The target is a YARHG domain-containing protein from Treponema.

Target sequence: MSSFPSFSIYPEFINYNFRQGLKVYSTDSNEWQFYYYDRIQQKYVQDENATSEELEQIHGSPDFFAEAGIDYTKLERPLLPADLEDFSKAALRIWRNAVYARHGRTFKSEDLQALFNEYAWYKPDNEYTDDKLTDIDRANIKLIQEFEQK

Starting binder sequence: SLKEIRKELENIEIALIILIALLRREKRRGGSMSPEEIDMLIELTKKAIEIVKEEIKRVKEEEKKEQ

A model of the two together, with the target as the first chain:
């Protein structure tokens, strides 16, 4: 049996008070409640100090990698200088390598490999060669590199 | 300039996001750090990202006032 009270349909997984757990709307009390896993009891327990008003304002963590937020579909088209001029060098490095990652390139840089492994669209391809790059890809890489080196 | 400060804050944000990816990888590897310790570091890193995002927002607002 579940130790949770009856809820409306969409629990959100949130971070609250240094704990990761479930924000739920209780139909029994008509209030938002927060449940976290108690390792000693080996079950989810309610944090009774969390108020409904506090919890209502806290939304589930966005998928950092969907919201960190390079819209990789823009790499399917030629980029313009205006697309890049407000990006930091770290963002430009990630965008340039995303052109390659869209085609399954693996990376020697552990930070890039760990990052791209988090994206559902990333499919590493042991047979990758630069021949997979289109003319648009090559133009985008060149433009991004120019902004990176400024 | 405010624009240069904003870009440095964005670099910090990106570094913190990458740190989360590396911590998730370490959790999957089952290294010396327990899964619970790794989860705590991930949550602290997410809180740091929120602080950096708020500062980026403030700097962007100040950039608009100077234009």
């Amino acid at each position: 049996m579940s130790s949770f009270p009856s809820f409306s349909i969409y629990p959100e997984f949130i971070n609250y008070n240094f704990r990761q757990g479930l924000k739920v709307y209780s139909t029994d009390s008509n209030e938002w409640q927060f449940y976290y896993y108690d390792r000693i009891q080996q079950k989810y327990v309610q944090d009774e100090n969390a108020t409904s008003e506090e919890l209502e304002q806290i939304h589930g963590s966005p998928d950092f990698f969907a919201e960190a937020g390079i819209d990789y579909t823009k790499l399917e088209r030629p980029l313009l200088p205006a697309d890049l001029e407000d990006f930091s060098k770290a963002a430009l490095r990630i965008w340039r390598n995303a052109v390659y990652a869209r085609h399954g390139r693996t990376f020697k840089s552990e930070d890039l490999q760990a990052l791209f492994n988090e994206y559902a669209w990333y499919k590493p391809d042991n047979e990758y060669t630069d021949d997979k790059l289109t003319d648009i890809d090559r133009a985008n890489i060149k433009l991004i590199q120019e902004f990176e080196q400024k | 300039s405010l624009k240069e400060i904003r870009k440095e804050l964005e670099n910090i944000e990106i570094a913190l996001i990458i740190l989360i990816a590396l911590l998730r990888r370490e959790k999957r590897r089952g290294g010396s750090m327990s899964p619970e310790e790794i989860d705590m570091l991930i949550e602290l890193t997410k809180k740091a990202i929120e602080i950096v995002k708020e500062e980026i927002k403030r700097v962007k607002e100040e950039e608009k006032k100077e234009q």

All the structures here, and the effect of every mutation, are computed predictions rather than measurements.

The binder's Arg24, on its first helix, rests against the target's Glu118 and forms a salt bridge with it. Could Arg24Gln give the binder a tighter predicted hold? No, a far looser one, with no reliable bound pose. Glutamine cannot supply the positive charge, which this design may depend on. The starting design remains the reference, the best so far and the one each step builds on.

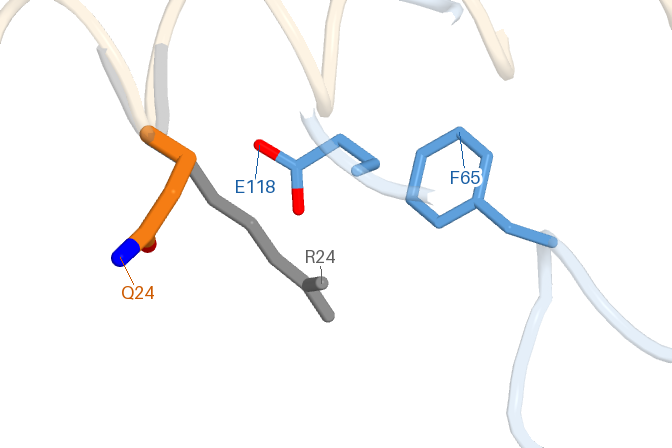
Arg24Gln overlaid on the reference pose near target Phe65 and Glu118, with the old side chain gray, the new one orange and target residues blue. Here and below, any dashes link polar atoms that lie close in one sampled model; the description keeps to bonds found in a majority of the models.

One turn along, the binder's Arg28 also forms a salt bridge with target Glu118. Does Arg28Ala affect predicted binding? It seems to: binding weakens sharply, and the binder finds no convincing placement. Alanine has neither the reach nor the charge to pair with the glutamate, and Arg24 alone apparently cannot compensate. Arg28 stays.

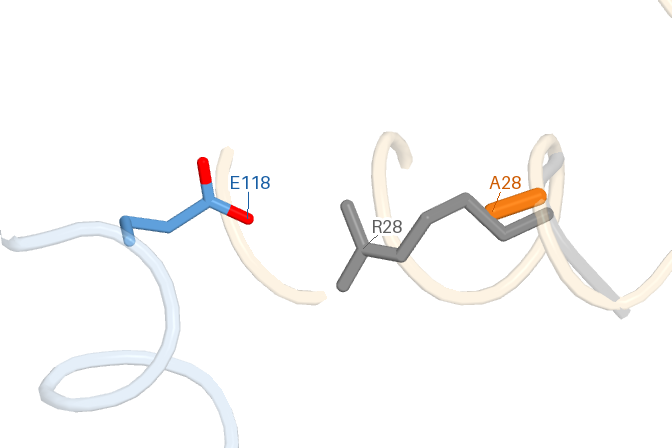
Arg28Ala overlaid on the reference pose beside target Glu118.

The binder's Ile14 nestles against target Ala90, Ala91 and Ile94, while Lys46 and Ile49, on its second helix, lean on target Phe64. Is Ile14Val/Lys46Tyr/Ile49Phe predicted to improve on the reference? No, it is a long step backward, without a dependable pose. Valine may underfill the hydrophobic patch, or the new rings may crowd Phe64, but the three effects cannot be separated.

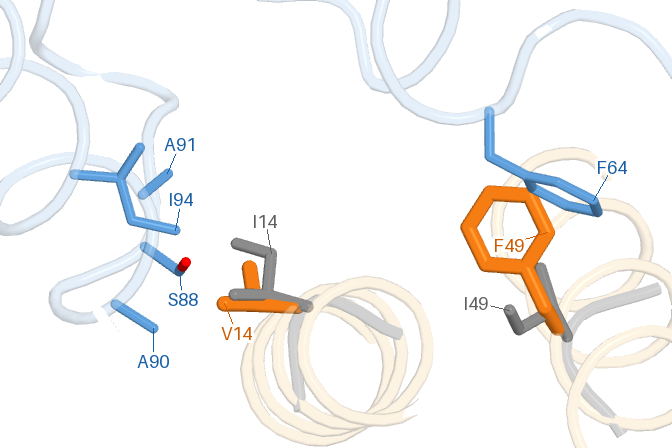
Ile14Val and Ile49Phe overlaid on the reference pose, with target Phe64, Ala90, Ala91 and Ile94.

On the binder's first helix, Lys7 hydrogen-bonds to the backbone of target Glu85 and lies along the Asp86, Phe87 and Ser88 loop. Binder Glu13 has no lasting contact, and Leu22 touches target Ala114. Does Lys7His/Glu13Met/Leu22Phe bring about stronger predicted binding? Yes, stronger binding results, and this becomes the reference.

His7 keeps the contacts with Phe87 and Ser88, Met13 reaches target Glu67, and Phe22 spreads across target Glu110, Asp111 and Ala114. The pose shifts too. Binder Ile17 and Ala21 leave target Phe65, and binder Asn11 loses its hydrogen bond to the target's Ala90 backbone. In exchange, binder Ile14, Ala21 and Lys53 meet target Phe64, Glu118 and Glu67, respectively. Broader packing may explain the gain, though no single mutation can take the credit.

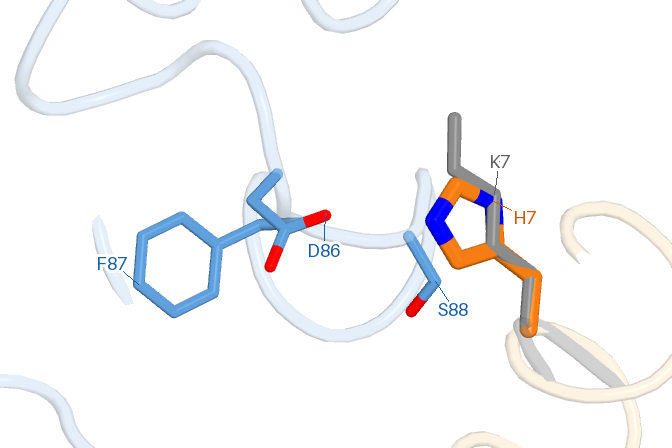
Lys7His beside target Asp86, Phe87 and Ser88, with the old binder overlaid on the new pose.

The binder's Arg6 makes a salt bridge and a backbone hydrogen bond with target Asp86, while its Arg24 and Lys53 pair with target Glu118 and Glu67. Where does Arg6Val/Arg24Gln/Lys53Thr land relative to the reference? Far below it in the prediction, with no trustworthy pose. Giving up three salt bridges to an acidic surface at once is a plausible cause.

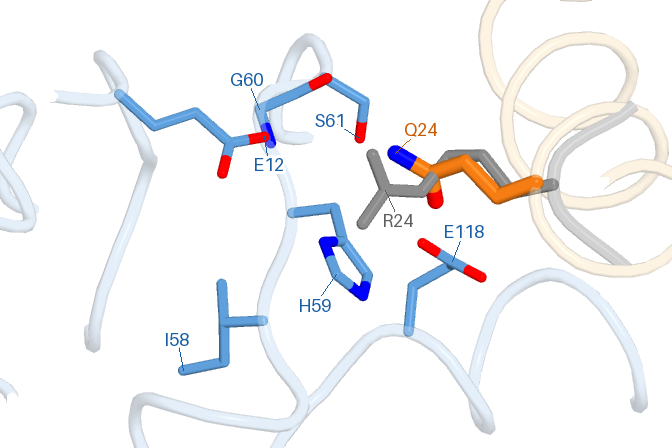
Arg24Gln overlaid on the reference pose, with target His59, Gly60, Ser61 and Glu118.

In the reference, then, binder Arg24 still pairs with target Glu118. Could Arg24Gln alone tighten the modelled hold of this design? Yes, the hold is tighter, and the mutation is carried forward. Gln24 hydrogen-bonds to the target's Ser61 and the backbone of His59 while still resting on Glu118, although binder Ala21 loses touch with that glutamate.

The same mutation hurt the starting design, so the shifted pose has probably brought the His59 loop within reach of the amide. The previous step's loss now points to Arg6Val, Lys53Thr or the combination.

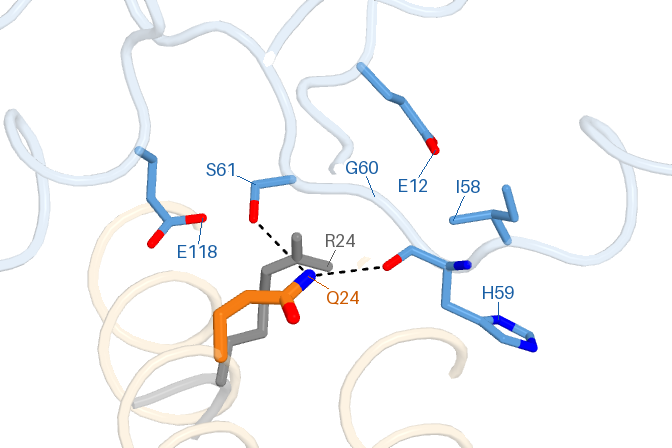
Arg24Gln with target His59, Gly60, Ser61 and Glu118.

The binder's Glu10 only grazes target Asp86, Phe87 and Ser88. Does Glu10Met make a difference to predicted binding? It seems to: binding weakens greatly. Met10 settles against Phe87, but the pose moves. Binder Ile20 leaves target Ser61, and binder Gln24 and Asp39 lose their backbone hydrogen bond and packing, respectively, with target His59. One new hydrophobic contact appears to cost several farther along the interface, so Glu10 stays.

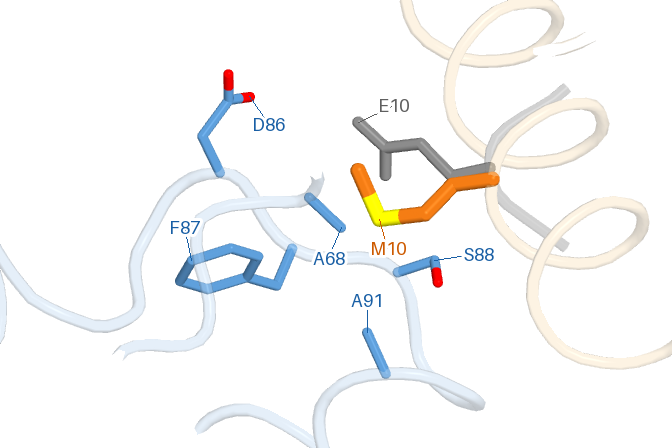
Glu10Met with target Asp86, Phe87 and Ser88.

Binder His7 sits against target Phe87 and Ser88. On the second helix, Glu50 lies near the like-charged target Glu67, and Ile56 makes no regular contact. Is His7Met/Glu50Lys/Ile56Leu expected to be an improvement? No, it is a step backward. Met7 adds a contact with target Asp86, but neither Lys50 nor Leu56 engages the target steadily, and binder Glu43 loses its hydrogen bond and packing with target His59. That loss may outweigh any relief from charge repulsion. The reference is unchanged.

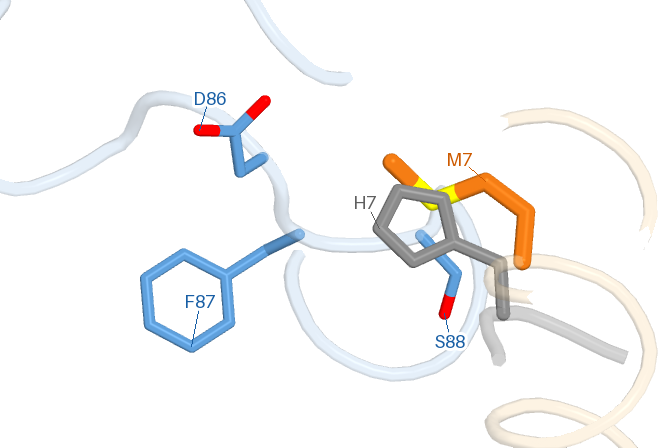
His7Met with target Asp86, Phe87 and Ser88.

Binder Glu10 still just brushes the target loop from Asp86 to Ser88. Does Glu10Asp produce stronger computed binding? No, binding weakens drastically, and no clear pose emerges. Aspartate keeps the charge but is shorter and less comfortable in a helix. Together with the methionine result, this suggests that both length and polarity matter, though such faint contacts do not explain so large a loss.

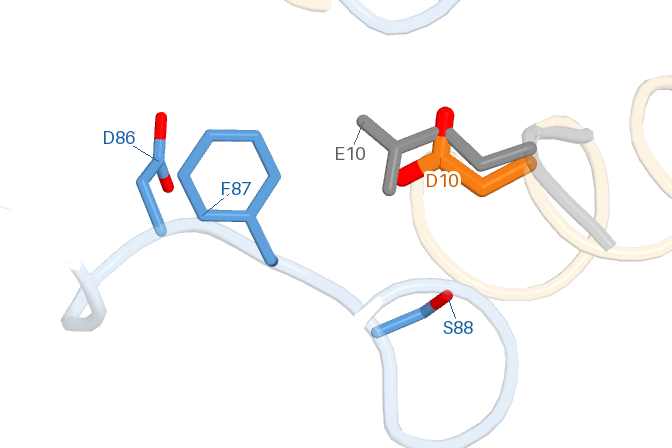
Glu10Asp overlaid on the reference pose, with target Asp86, Phe87 and Ser88.

The binder's Arg25 forms a salt bridge with target Glu110. Where does the prediction put Arg25Gln relative to the reference? Far below it. Gln25 turns to target Ala114, touching it and hydrogen-bonding to its backbone, and also hydrogen-bonds to target Glu118, which binder Gln24 no longer rests on. These neutral contacts seem a poor trade for the charge pair, and Arg25 is retained.

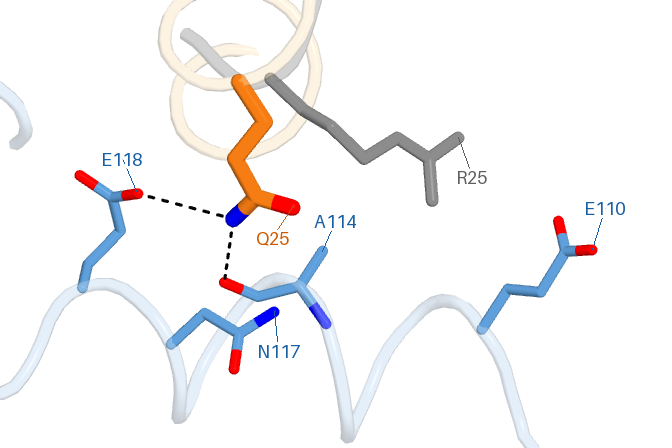
Arg25Gln with target Glu110, Ala114 and Glu118.

Binder His7 continues to lie against target Phe87 and Ser88. Could His7Met by itself give a tighter predicted hold? Yes, it does, and the variant becomes the reference. Met7 covers target Asp86 as well as Phe87 and Ser88, although binder Arg6 gives up its hydrogen bond to the Asp86 backbone. A flexible, nonpolar chain probably follows this loop better than a rigid ring. The earlier triple mutant's setback therefore seems to come from Glu50Lys, Ile56Leu or both.

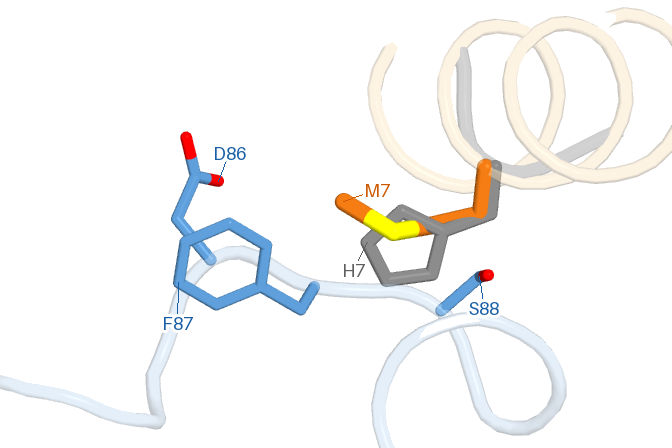
His7Met beside target Asp86, Phe87 and Ser88.

The binder's Gln24 hydrogen-bonds to target Ser61 and the His59 backbone, and rests on target Glu118. Does Gln24Glu affect modelled binding? It seems to: binding is much weaker, with no credible pose. The shape hardly changes, but glutamate cannot donate hydrogen bonds as the amide does, and it likely brings a repelling charge up against Glu118.

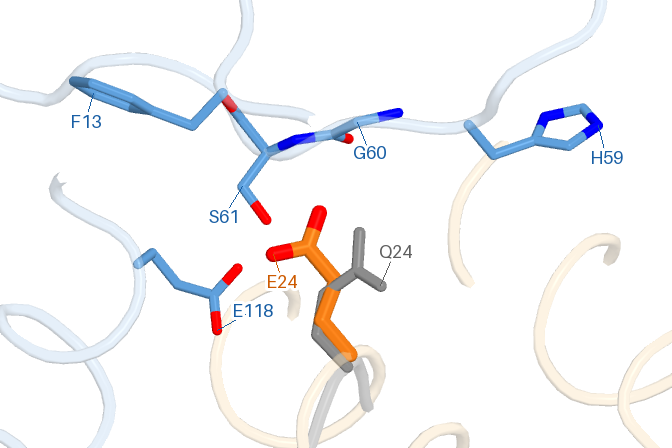
Gln24Glu overlaid on the reference pose, with target His59, Ser61 and Glu118.

Binder Ile17 fits against target Pro62, Phe64 and Glu67. Binder Lys27 skims target His59, and Ile42, on the second helix, skims target His59 and Gly60. Would Ile17Lys/Lys27Leu/Ile42Glu be a predicted improvement on the reference? No, it is a major step backward and leaves the binder's position uncertain. Replacing two hydrophobic side chains with charged ones could disrupt packing, particularly by Pro62 and Phe64, but the blame cannot be assigned to one mutation.

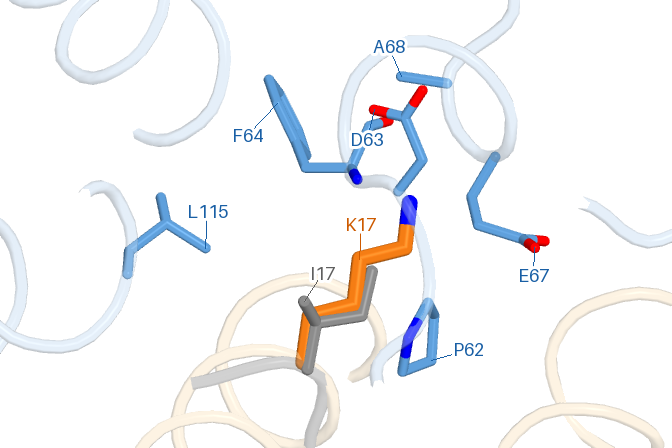
Ile17Lys overlaid on the reference pose, with target Pro62, Phe64 and Glu67.

Binder Ile17 keeps its place against target Pro62, Phe64 and Glu67. Does Ile17Tyr lead to stronger predicted binding? No, binding weakens severely, and the complex has no well-defined arrangement. A large ring tipped with a hydroxyl may not fit a space that suits compact, branched isoleucine. Ile17 stays.

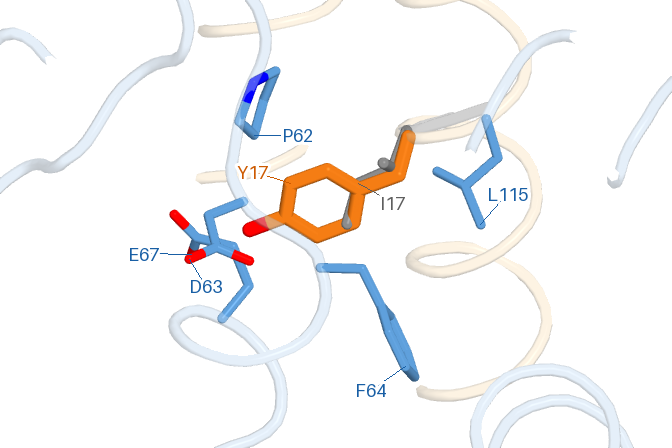
Ile17Tyr overlaid on the reference pose, with target Pro62, Phe64 and Glu67.

In the current reference, binder Glu10 lies against target Ser88 and hydrogen-bonds to both its side chain and its backbone. Where does Glu10Tyr land by comparison? Far below the reference in the prediction, without a reliable pose. Tyrosine is bulky and probably cannot reproduce those bonds. Glutamate may offer a combination of reach and hydrogen-bond acceptors that methionine, aspartate and tyrosine all miss.

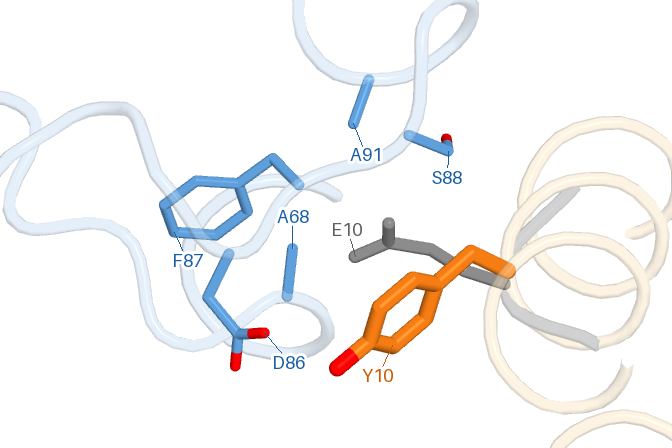
Glu10Tyr overlaid on the reference pose, with target Asp86, Phe87 and Ser88.

Binder Gln24 still links the target's His59 backbone and Ser61 with Glu118. Could Gln24Lys give a tighter computed hold? No, a much looser one. Lys24 forms a salt bridge with Glu118 but gives up the hydrogen bonds to the loop. Binder Ile20 also leaves target Ser61, binder Asp39 leaves target His59, and binder Glu43 loses its hydrogen bond to that histidine. In this pose, securing the loop appears to be worth more than another charge pair.

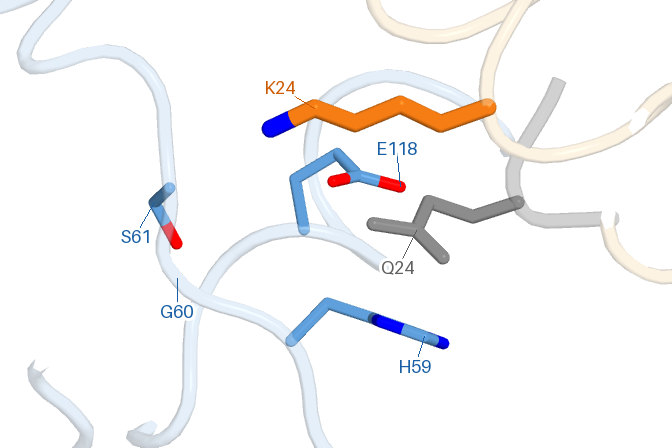
Gln24Lys with target His59, Gly60, Ser61 and Glu118.

Binder Ile17 contacts target Pro62, Phe64 and Glu67, while binder Arg25 and Lys60 form salt bridges with target Glu110 and Asp86. Does Ile17Leu/Arg25Pro/Lys60Tyr affect predicted binding? It seems to: binding falls steeply, and no convincing pose remains. Two salt bridges are removed, and proline is liable to distort the first helix. The mild change to leucine cannot be judged in such company.

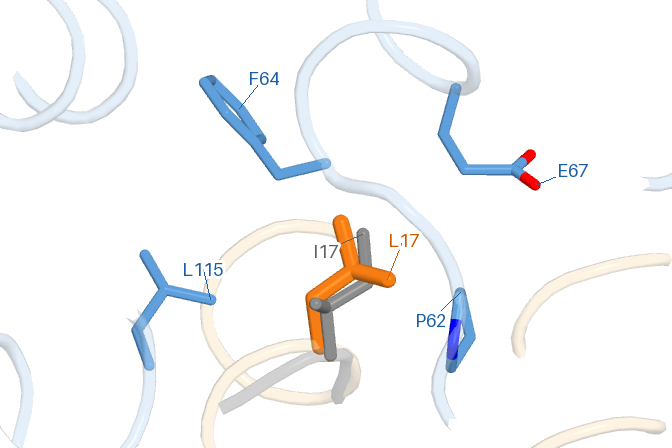
Ile17Leu overlaid on the reference pose, with target Pro62, Phe64 and Glu67.

The best design overall carries Lys7Met/Glu13Met/Leu22Phe/Arg24Gln. It is predicted to bind far better than the start, with a confidently modelled interface.

Final binder sequence: SLKEIRMELENIMIALIILIAFLQREKRRGGSMSPEEIDMLIELTKKAIEIVKEEIKRVKEEEKKEQ

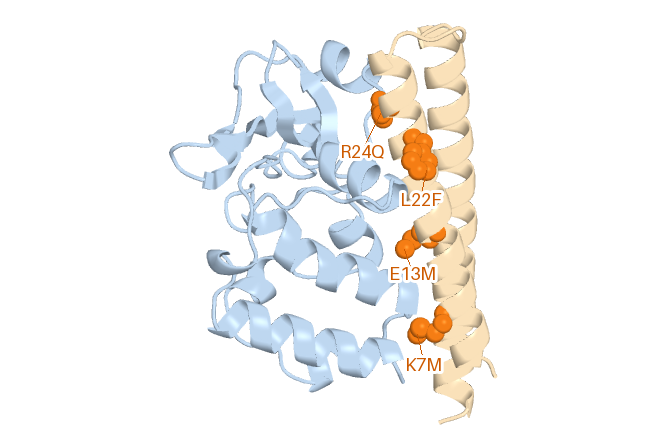
The final complex, with the target pale blue, the binder pale orange and the side chains that differ from the start as orange spheres.

For this target, the predictions favor a first helix that packs closely in the middle and carries positive charges toward its ends. Binder Ile14 covers target Phe64, Ala90 and Ala91, and binder Ile17 covers target Pro62 and Phe64. Methionine at binder position 7 suits the target's Asp86 to Ser88 loop, while binder Met13 and Phe22 add packing, though they were never tested separately. Binder Arg25 and Arg28 pair with target Glu110 and Glu118, and each was costly to replace. Binder Arg6 and Lys60 meet target Asp86, and binder Lys53 meets target Glu67.

The predictions also favor precisely placed polar groups: glutamate at binder position 10 beside target Ser88 and, in the final pose, neutral glutamine at 24 for the target's His59 to Ser61 loop, supported by Asp39 and Glu43 on the binder's second helix. They argue against removing the arginines at 25 and 28, putting a bulky ring at 17, shortening Glu10 or making it hydrophobic, and replacing Gln24 with either charge. Above all, they disfavor gaining one local contact at the expense of the binder's grip on the target's His59 loop.